# Design review: a minibinder for an Hpt domain-containing protein

The target is an Hpt domain-containing protein from Alphaproteobacteria.

Target sequence: MSISPRALERMKELIGGDETVLAEILQSFIDEAEPLAEAVLAAARDGRLDLLGRAAHTIKSSARDFGDAEFAELCAAIEFGSKHGALVDAMESSQLIARGCLTLKEELAAYIGRELNGETT

Starting binder sequence: QSIFEAAFEFMKSQKFTPEEYELLDSLVHRLAKRRINKSSKKASGELLDAYKKWKSDFDEYVEDQEELA

Every structure and effect on binding described here comes from prediction, not laboratory measurement.

## 1. Position 23

Modeling suggests that, with L to Y at position 23, the binder loses much of its affinity. Like leucine, tyrosine rests against target M11, L14 and D65, and it adds a hydrogen bond to the D65 backbone. However, binder R30 loses its hydrogen bond to target S62, and binder K33 its salt bridge with target E32. The ring may fit only by shifting the helix. The starting design remains the baseline.

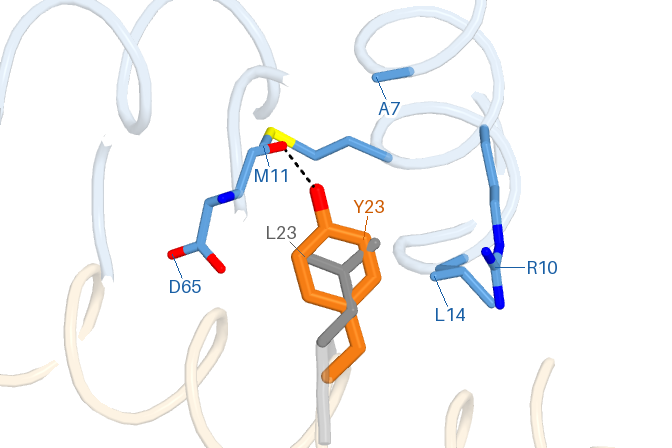
L to Y at position 23 near target M11, L14 and D65, with the old side chain gray, the new one orange and target residues blue. Here and below, any dashes link polar atoms that lie close in one sampled model; some don't hold up in repeat predictions, and the text doesn't count them.

## 2. Positions 27 and 30

The variant with L to F at position 27 and R to N at position 30 is predicted to lose affinity sharply, and cannot be placed reliably on the target. In the baseline, binder L27 nestles against target M11, I15 and I25, while binder R30 lies along target I25, hydrogen-bonds to S62 and forms a salt bridge with D65. Crowding at 27 or lost reach and charge at 30 could be responsible.

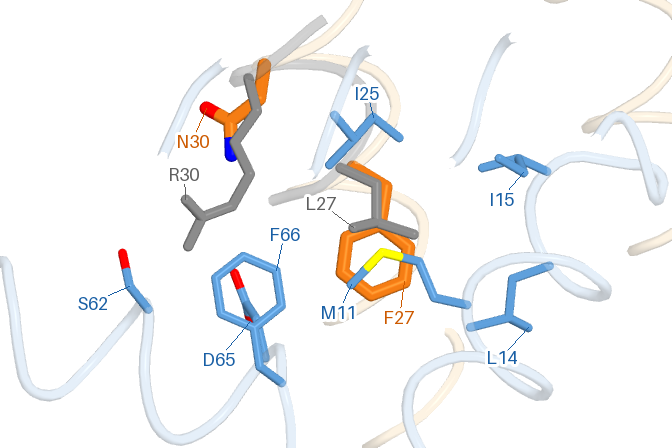
L to F at position 27 and R to N at position 30, with target M11, I25, S62 and D65.

## 3. Positions 10 and 22

In silico, F to P at position 10 with E to Q at position 22 should leave affinity about the same. Binder F10, in the first helix, touches target E13 and L14; proline touches L14 and G16. Position 22 stays off the target, and binder Q14 gains a hydrogen bond to target R10. The aromatic ring appears dispensable here, but the baseline is retained.

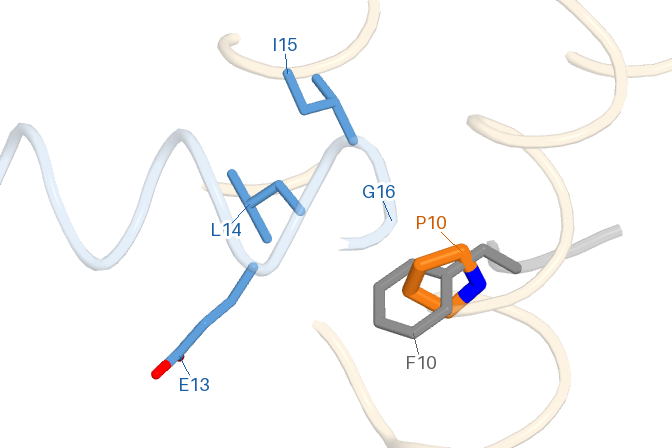
F to P at position 10, with target E13, L14 and G16.

## 4. Position 24

L to S at position 24 is likely a poorer binder than the baseline. Leucine only grazes target L14 and I15, and serine grazes L14 alone. Binder L23 also loses contact with target M11, so L24 may help by supporting its neighbor.

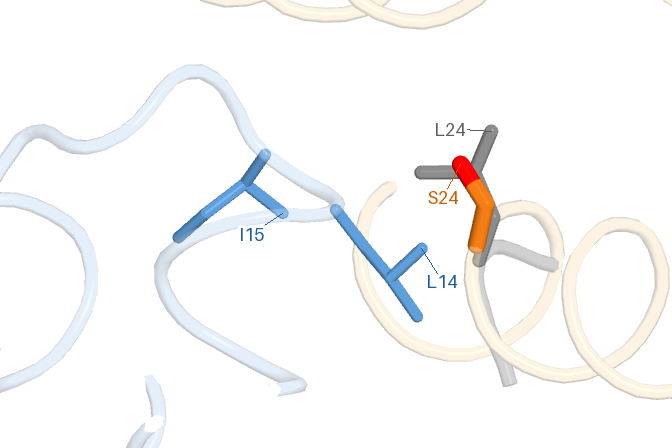
L to S at position 24, with target L14 and I15.

## 5. Positions 20 and 35

Combining E to D at position 20 with R to A at position 35 brings a large predicted affinity loss, with no dependable bound structure. Binder E20 had rested against target L14, and binder R35 had paired with target E24. Alanine cannot form that salt bridge, a plausible cause, though this variant does not separate the edits.

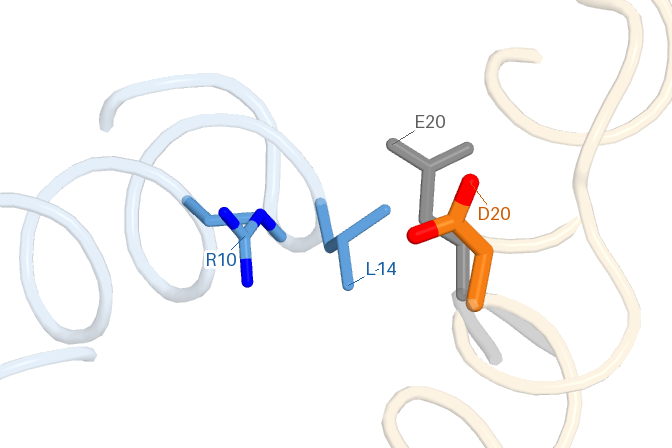
E to D at position 20, with target R10 and L14.

## 6. Positions 30 and 31

As I read the prediction, R to F at position 30 with L to A at position 31 is a major loss for binding. The binding mode becomes uncertain. Phenylalanine cannot reproduce arginine's polar bonds to target S62 and D65, and alanine offers little to cover target V21, E24 and I25, where leucine sat. Either could be costly.

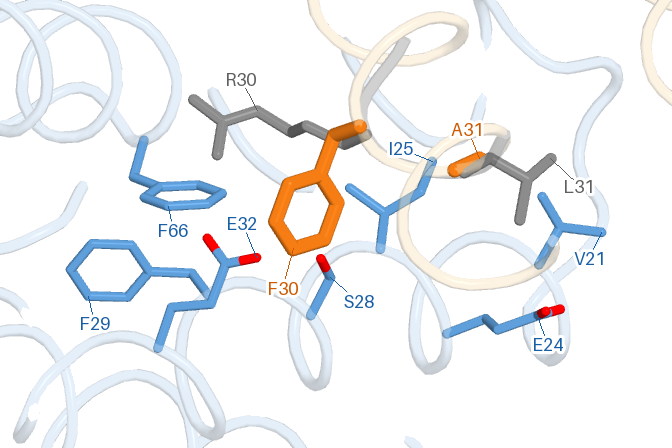
R to F at position 30 and L to A at position 31, overlaid on the baseline pose, with target V21, E24, I25 and F66.

## 7. Position 22

Modeling suggests that the binder retains its affinity with E to D at position 22. Neither side chain engages the target consistently. Elsewhere, hydrophobic contacts rearrange and binder K33 loses its salt bridge with target E32, at no evident net cost. Position 22 looks tolerant of conservative edits, and the baseline stands.

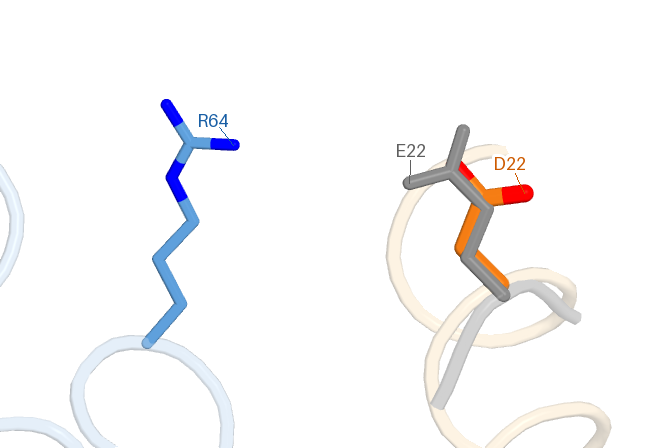
E to D at position 22, with target R64.

## 8. Position 31

The variant with L to K at position 31 is expected to lose much of its affinity, and the model finds no convincing placement for it. Although lysine could in principle pair with target E24, leucine also covers target V21 and I25. Putting a charge against those nonpolar side chains probably costs more than it returns.

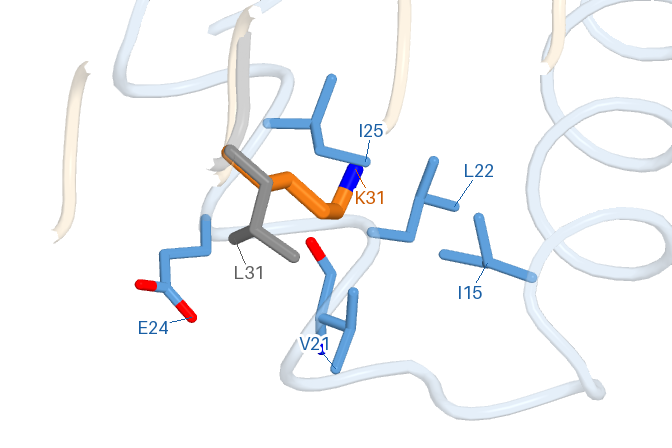
L to K at position 31, overlaid on the baseline pose, with target V21, E24 and I25.

## 9. Position 30

In silico, R to E at position 30 should lower affinity. Glutamate keeps none of arginine's contacts with target I25, S62 and D65. It is shorter and shares the negative charge of D65, which likely keeps it out of this site.

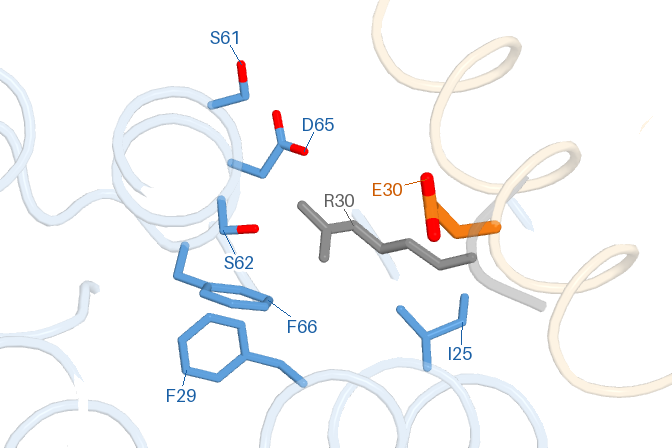
R to E at position 30, with target I25, S62 and D65.

## 10. Positions 23 and 31

L to I at position 23 with L to W at position 31 is likely a much poorer binder than the baseline. Isoleucine keeps target L14 but loses M11 and D65. Tryptophan preserves leucine's contacts with target V21, E24 and I25 and adds a hydrogen bond to E24. Isoleucine's different branching or tryptophan's bulk may spoil the fit.

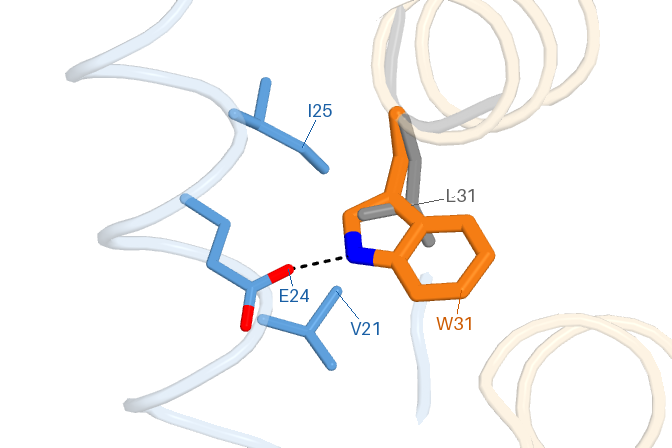
L to W at position 31, with target V21, E24 and I25.

## 11. Position 37

N to R at position 37 brings a large predicted affinity gain. Asparagine, late in the binder's second helix, has no lasting contact with the target, whereas arginine forms a salt bridge with target E32. Its length and charge seem to extend the interface across an acidic patch, outweighing contacts lost between binder F10 and target E13 and between binder L27 and target I15. This variant becomes the baseline.

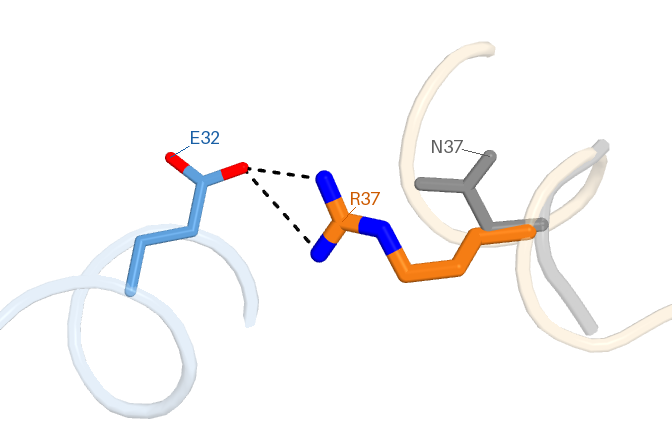
N to R at position 37, with target E32.

## 12. Position 30

To my eye, R to T at position 30 is a major loss for predicted binding. Threonine only brushes target I25 and S28, without arginine's bonds to S62 and D65. Binder S26 also loses its hydrogen bond to target D65. A short, neutral side chain apparently cannot anchor this region.

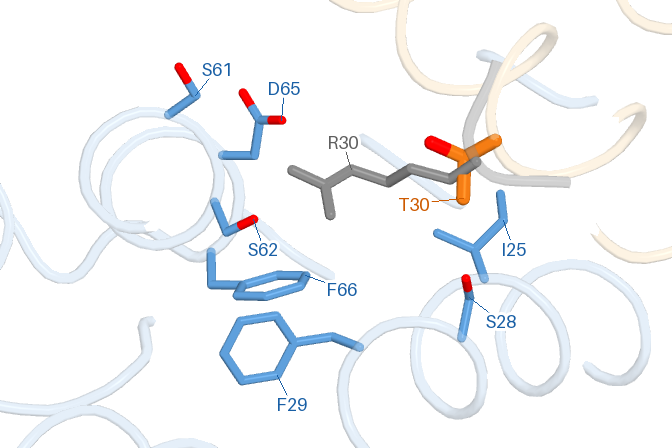
R to T at position 30, with target I25, S28, S62 and D65.

## 13. Positions 33 and 34

Modeling suggests that K to M at position 33 with R to M at position 34 costs the binder much of its affinity. Binder M33 gives up lysine's salt bridge with target E32. Binder M34 still lies against target E24 and S28, but loses Q27 and the salt bridge with D31. Removing both positive charges beside this acidic surface probably hurts, though each edit's share is unknown.

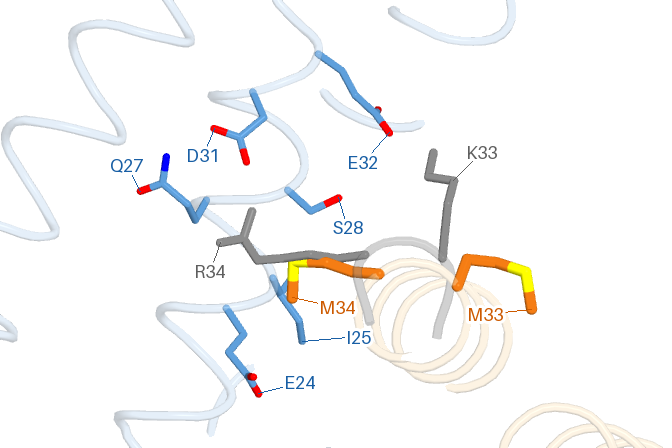
K to M at position 33 and R to M at position 34, with target E24, Q27, S28, D31 and E32.

## 14. Positions 3 and 26

The variant with I to L at position 3 and S to A at position 26 is predicted to lose affinity heavily. Leucine touches target V21 just as isoleucine does. Alanine lacks the hydroxyl that bonded to target D65, and binder R30 stops resting against target S62. That points toward position 26, without clearing position 3.

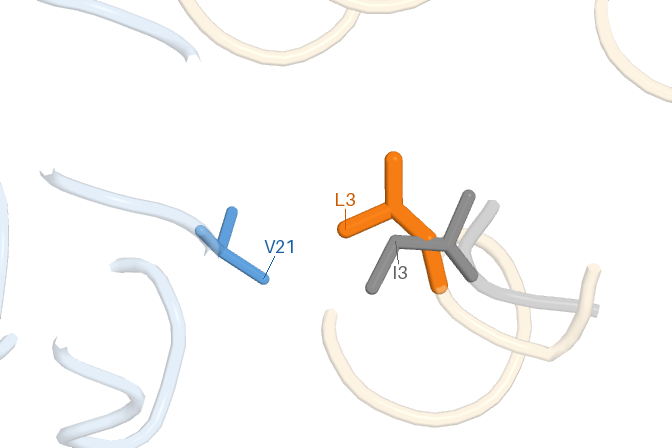
I to L at position 3, with target V21.

## 15. Position 30

In silico, R to H at position 30 should greatly lower affinity. Histidine merely skims target S28, leaving I25, S62 and D65, and binder L31 loses contact with target V21. Shorter and mostly uncharged, histidine seems unable to stand in for arginine.

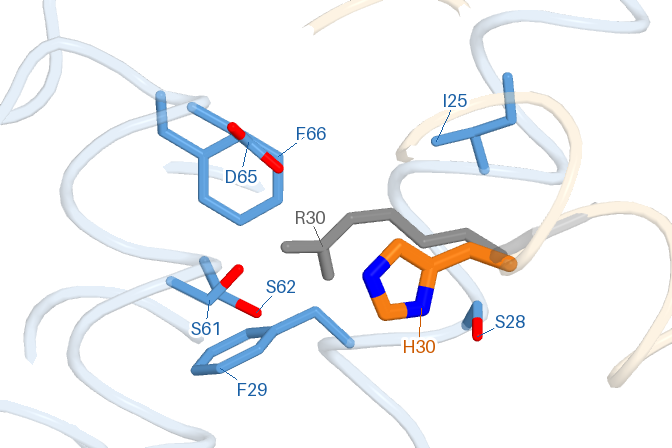
R to H at position 30, with target I25, S28, S62 and D65.

## 16. Positions 26 and 30

S to N at position 26 with R to D at position 30 is likely a far poorer binder than the baseline. Neither new side chain holds on to the target, so the bonds from both positions to target D65 disappear. Aspartate may be repelled as glutamate appears to be, and asparagine's own effect cannot be separated out.

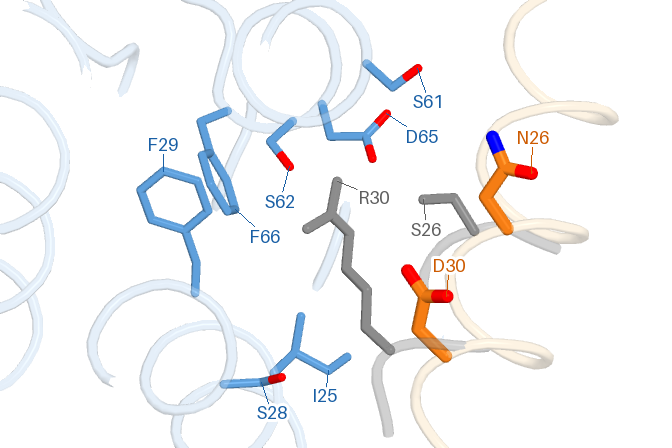
S to N at position 26 and R to D at position 30, with target I25, S62 and D65.

## 17. Positions 20 and 34

E to D at position 20 with R to Y at position 34 brings a predicted affinity gain. Aspartate keeps the contact with target L14 and adds a salt bridge with target R10. Tyrosine covers target E24, Q27 and S28 as arginine did. It gives up the salt bridge with target D31, but binder R37 switches from target E32 to take it over.

Neither edit can be credited alone, and both enter the baseline. The result also casts suspicion on the alanine at position 35 in variant 5, although that background differs.

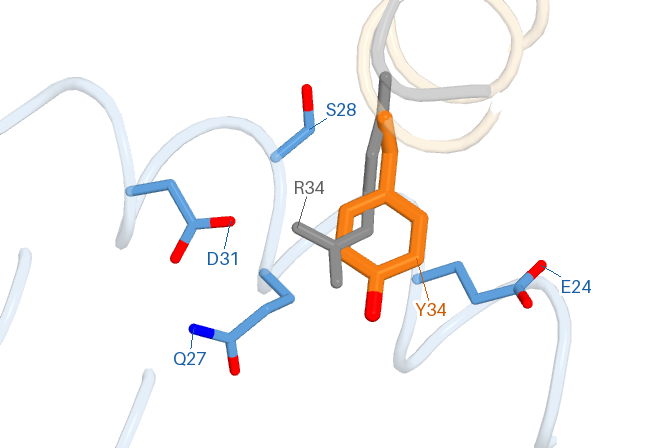
R to Y at position 34, with target E24, Q27, S28 and D31.

## 18. Positions 30 and 40

I read R to K at position 30 with S to G at position 40 as a non-event for predicted binding. Lysine lies less closely against target S62 but still hydrogen-bonds to it. It keeps the salt bridge with target D65, the contacts with I25 and F66, and a backbone hydrogen bond with S28. Binder position 40, in a loop, stays clear of the target. Length and positive charge appear sufficient at 30, and the baseline is unchanged.

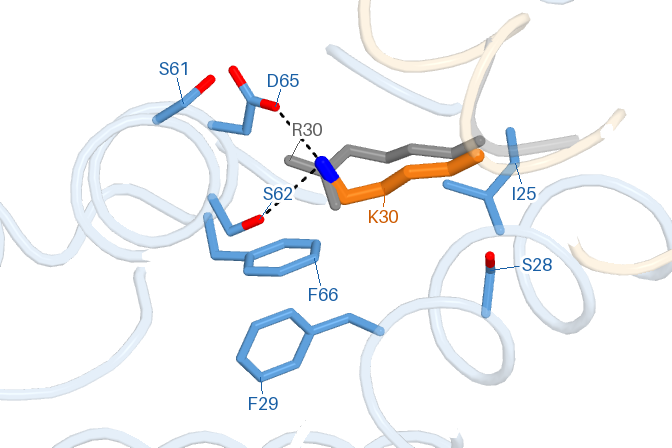
R to K at position 30, with target I25, S28, S62, D65 and F66.

## 19. Positions 30 and 50

Modeling suggests that the binder retains its affinity with R to K at position 30 and A to N at position 50. Lysine again preserves the polar bonds and touches target I25, though it no longer lies against S62 or F66. Binder position 50, in the third helix, engages the target with neither side chain. These edits are not carried forward.

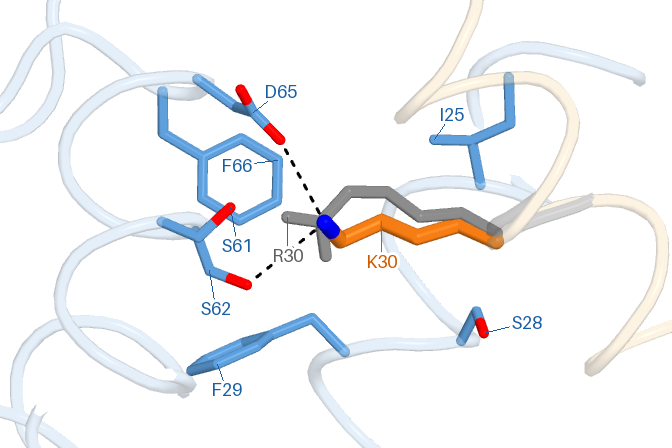
R to K at position 30, with target I25, S62, D65 and F66.

## What the target wants

The best design is variant 17, which carries E to D at position 20, R to Y at position 34 and N to R at position 37. Its interface is modeled with confidence, and it is predicted to bind far better than the starting design.

Final binder sequence: QSIFEAAFEFMKSQKFTPEDYELLDSLVHRLAKYRIRKSSKKASGELLDAYKKWKSDFDEYVEDQEELA

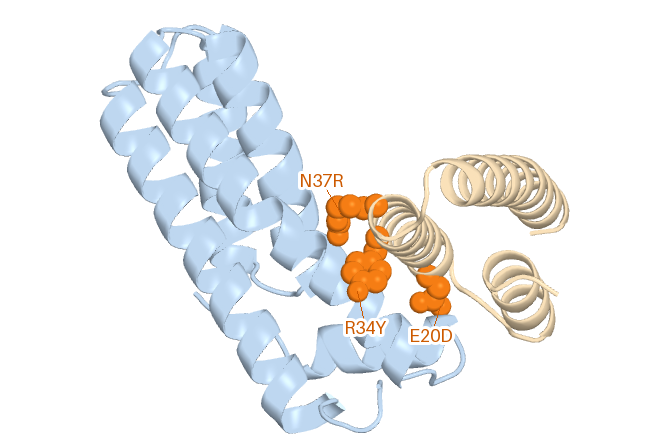
The final complex, with the target pale blue, the binder pale orange and side chains that differ from the start as orange spheres.

The predictions favor an interface carried by the binder's second helix. Leucines at binder positions 23, 27 and 31 cover target M11, L14, V21 and I25, with apparent support from binder L24. Binder position 30 needs a long, positive side chain, arginine or lysine, to reach target S62 and D65, and binder S26 adds a hydrogen bond to D65.

Toward the end of that helix, the predictions favor positive charge: binder K33, R35, R37 and K38 face target E24, D31 and E32, and arginine at 37 is the one isolated gain. Tyrosine at binder position 34 is favored together with aspartate at 20, which pairs with target R10. Binder positions 10, 22, 40 and 50 tolerate the edits tried.

The predictions argue against aromatic or charged replacements for the central leucines, short, neutral or acidic residues at 30, and stripping positive charge from the acidic patch without replacing it. Some of that evidence comes from paired edits, so it is firmest at binder positions 23, 30 and 31.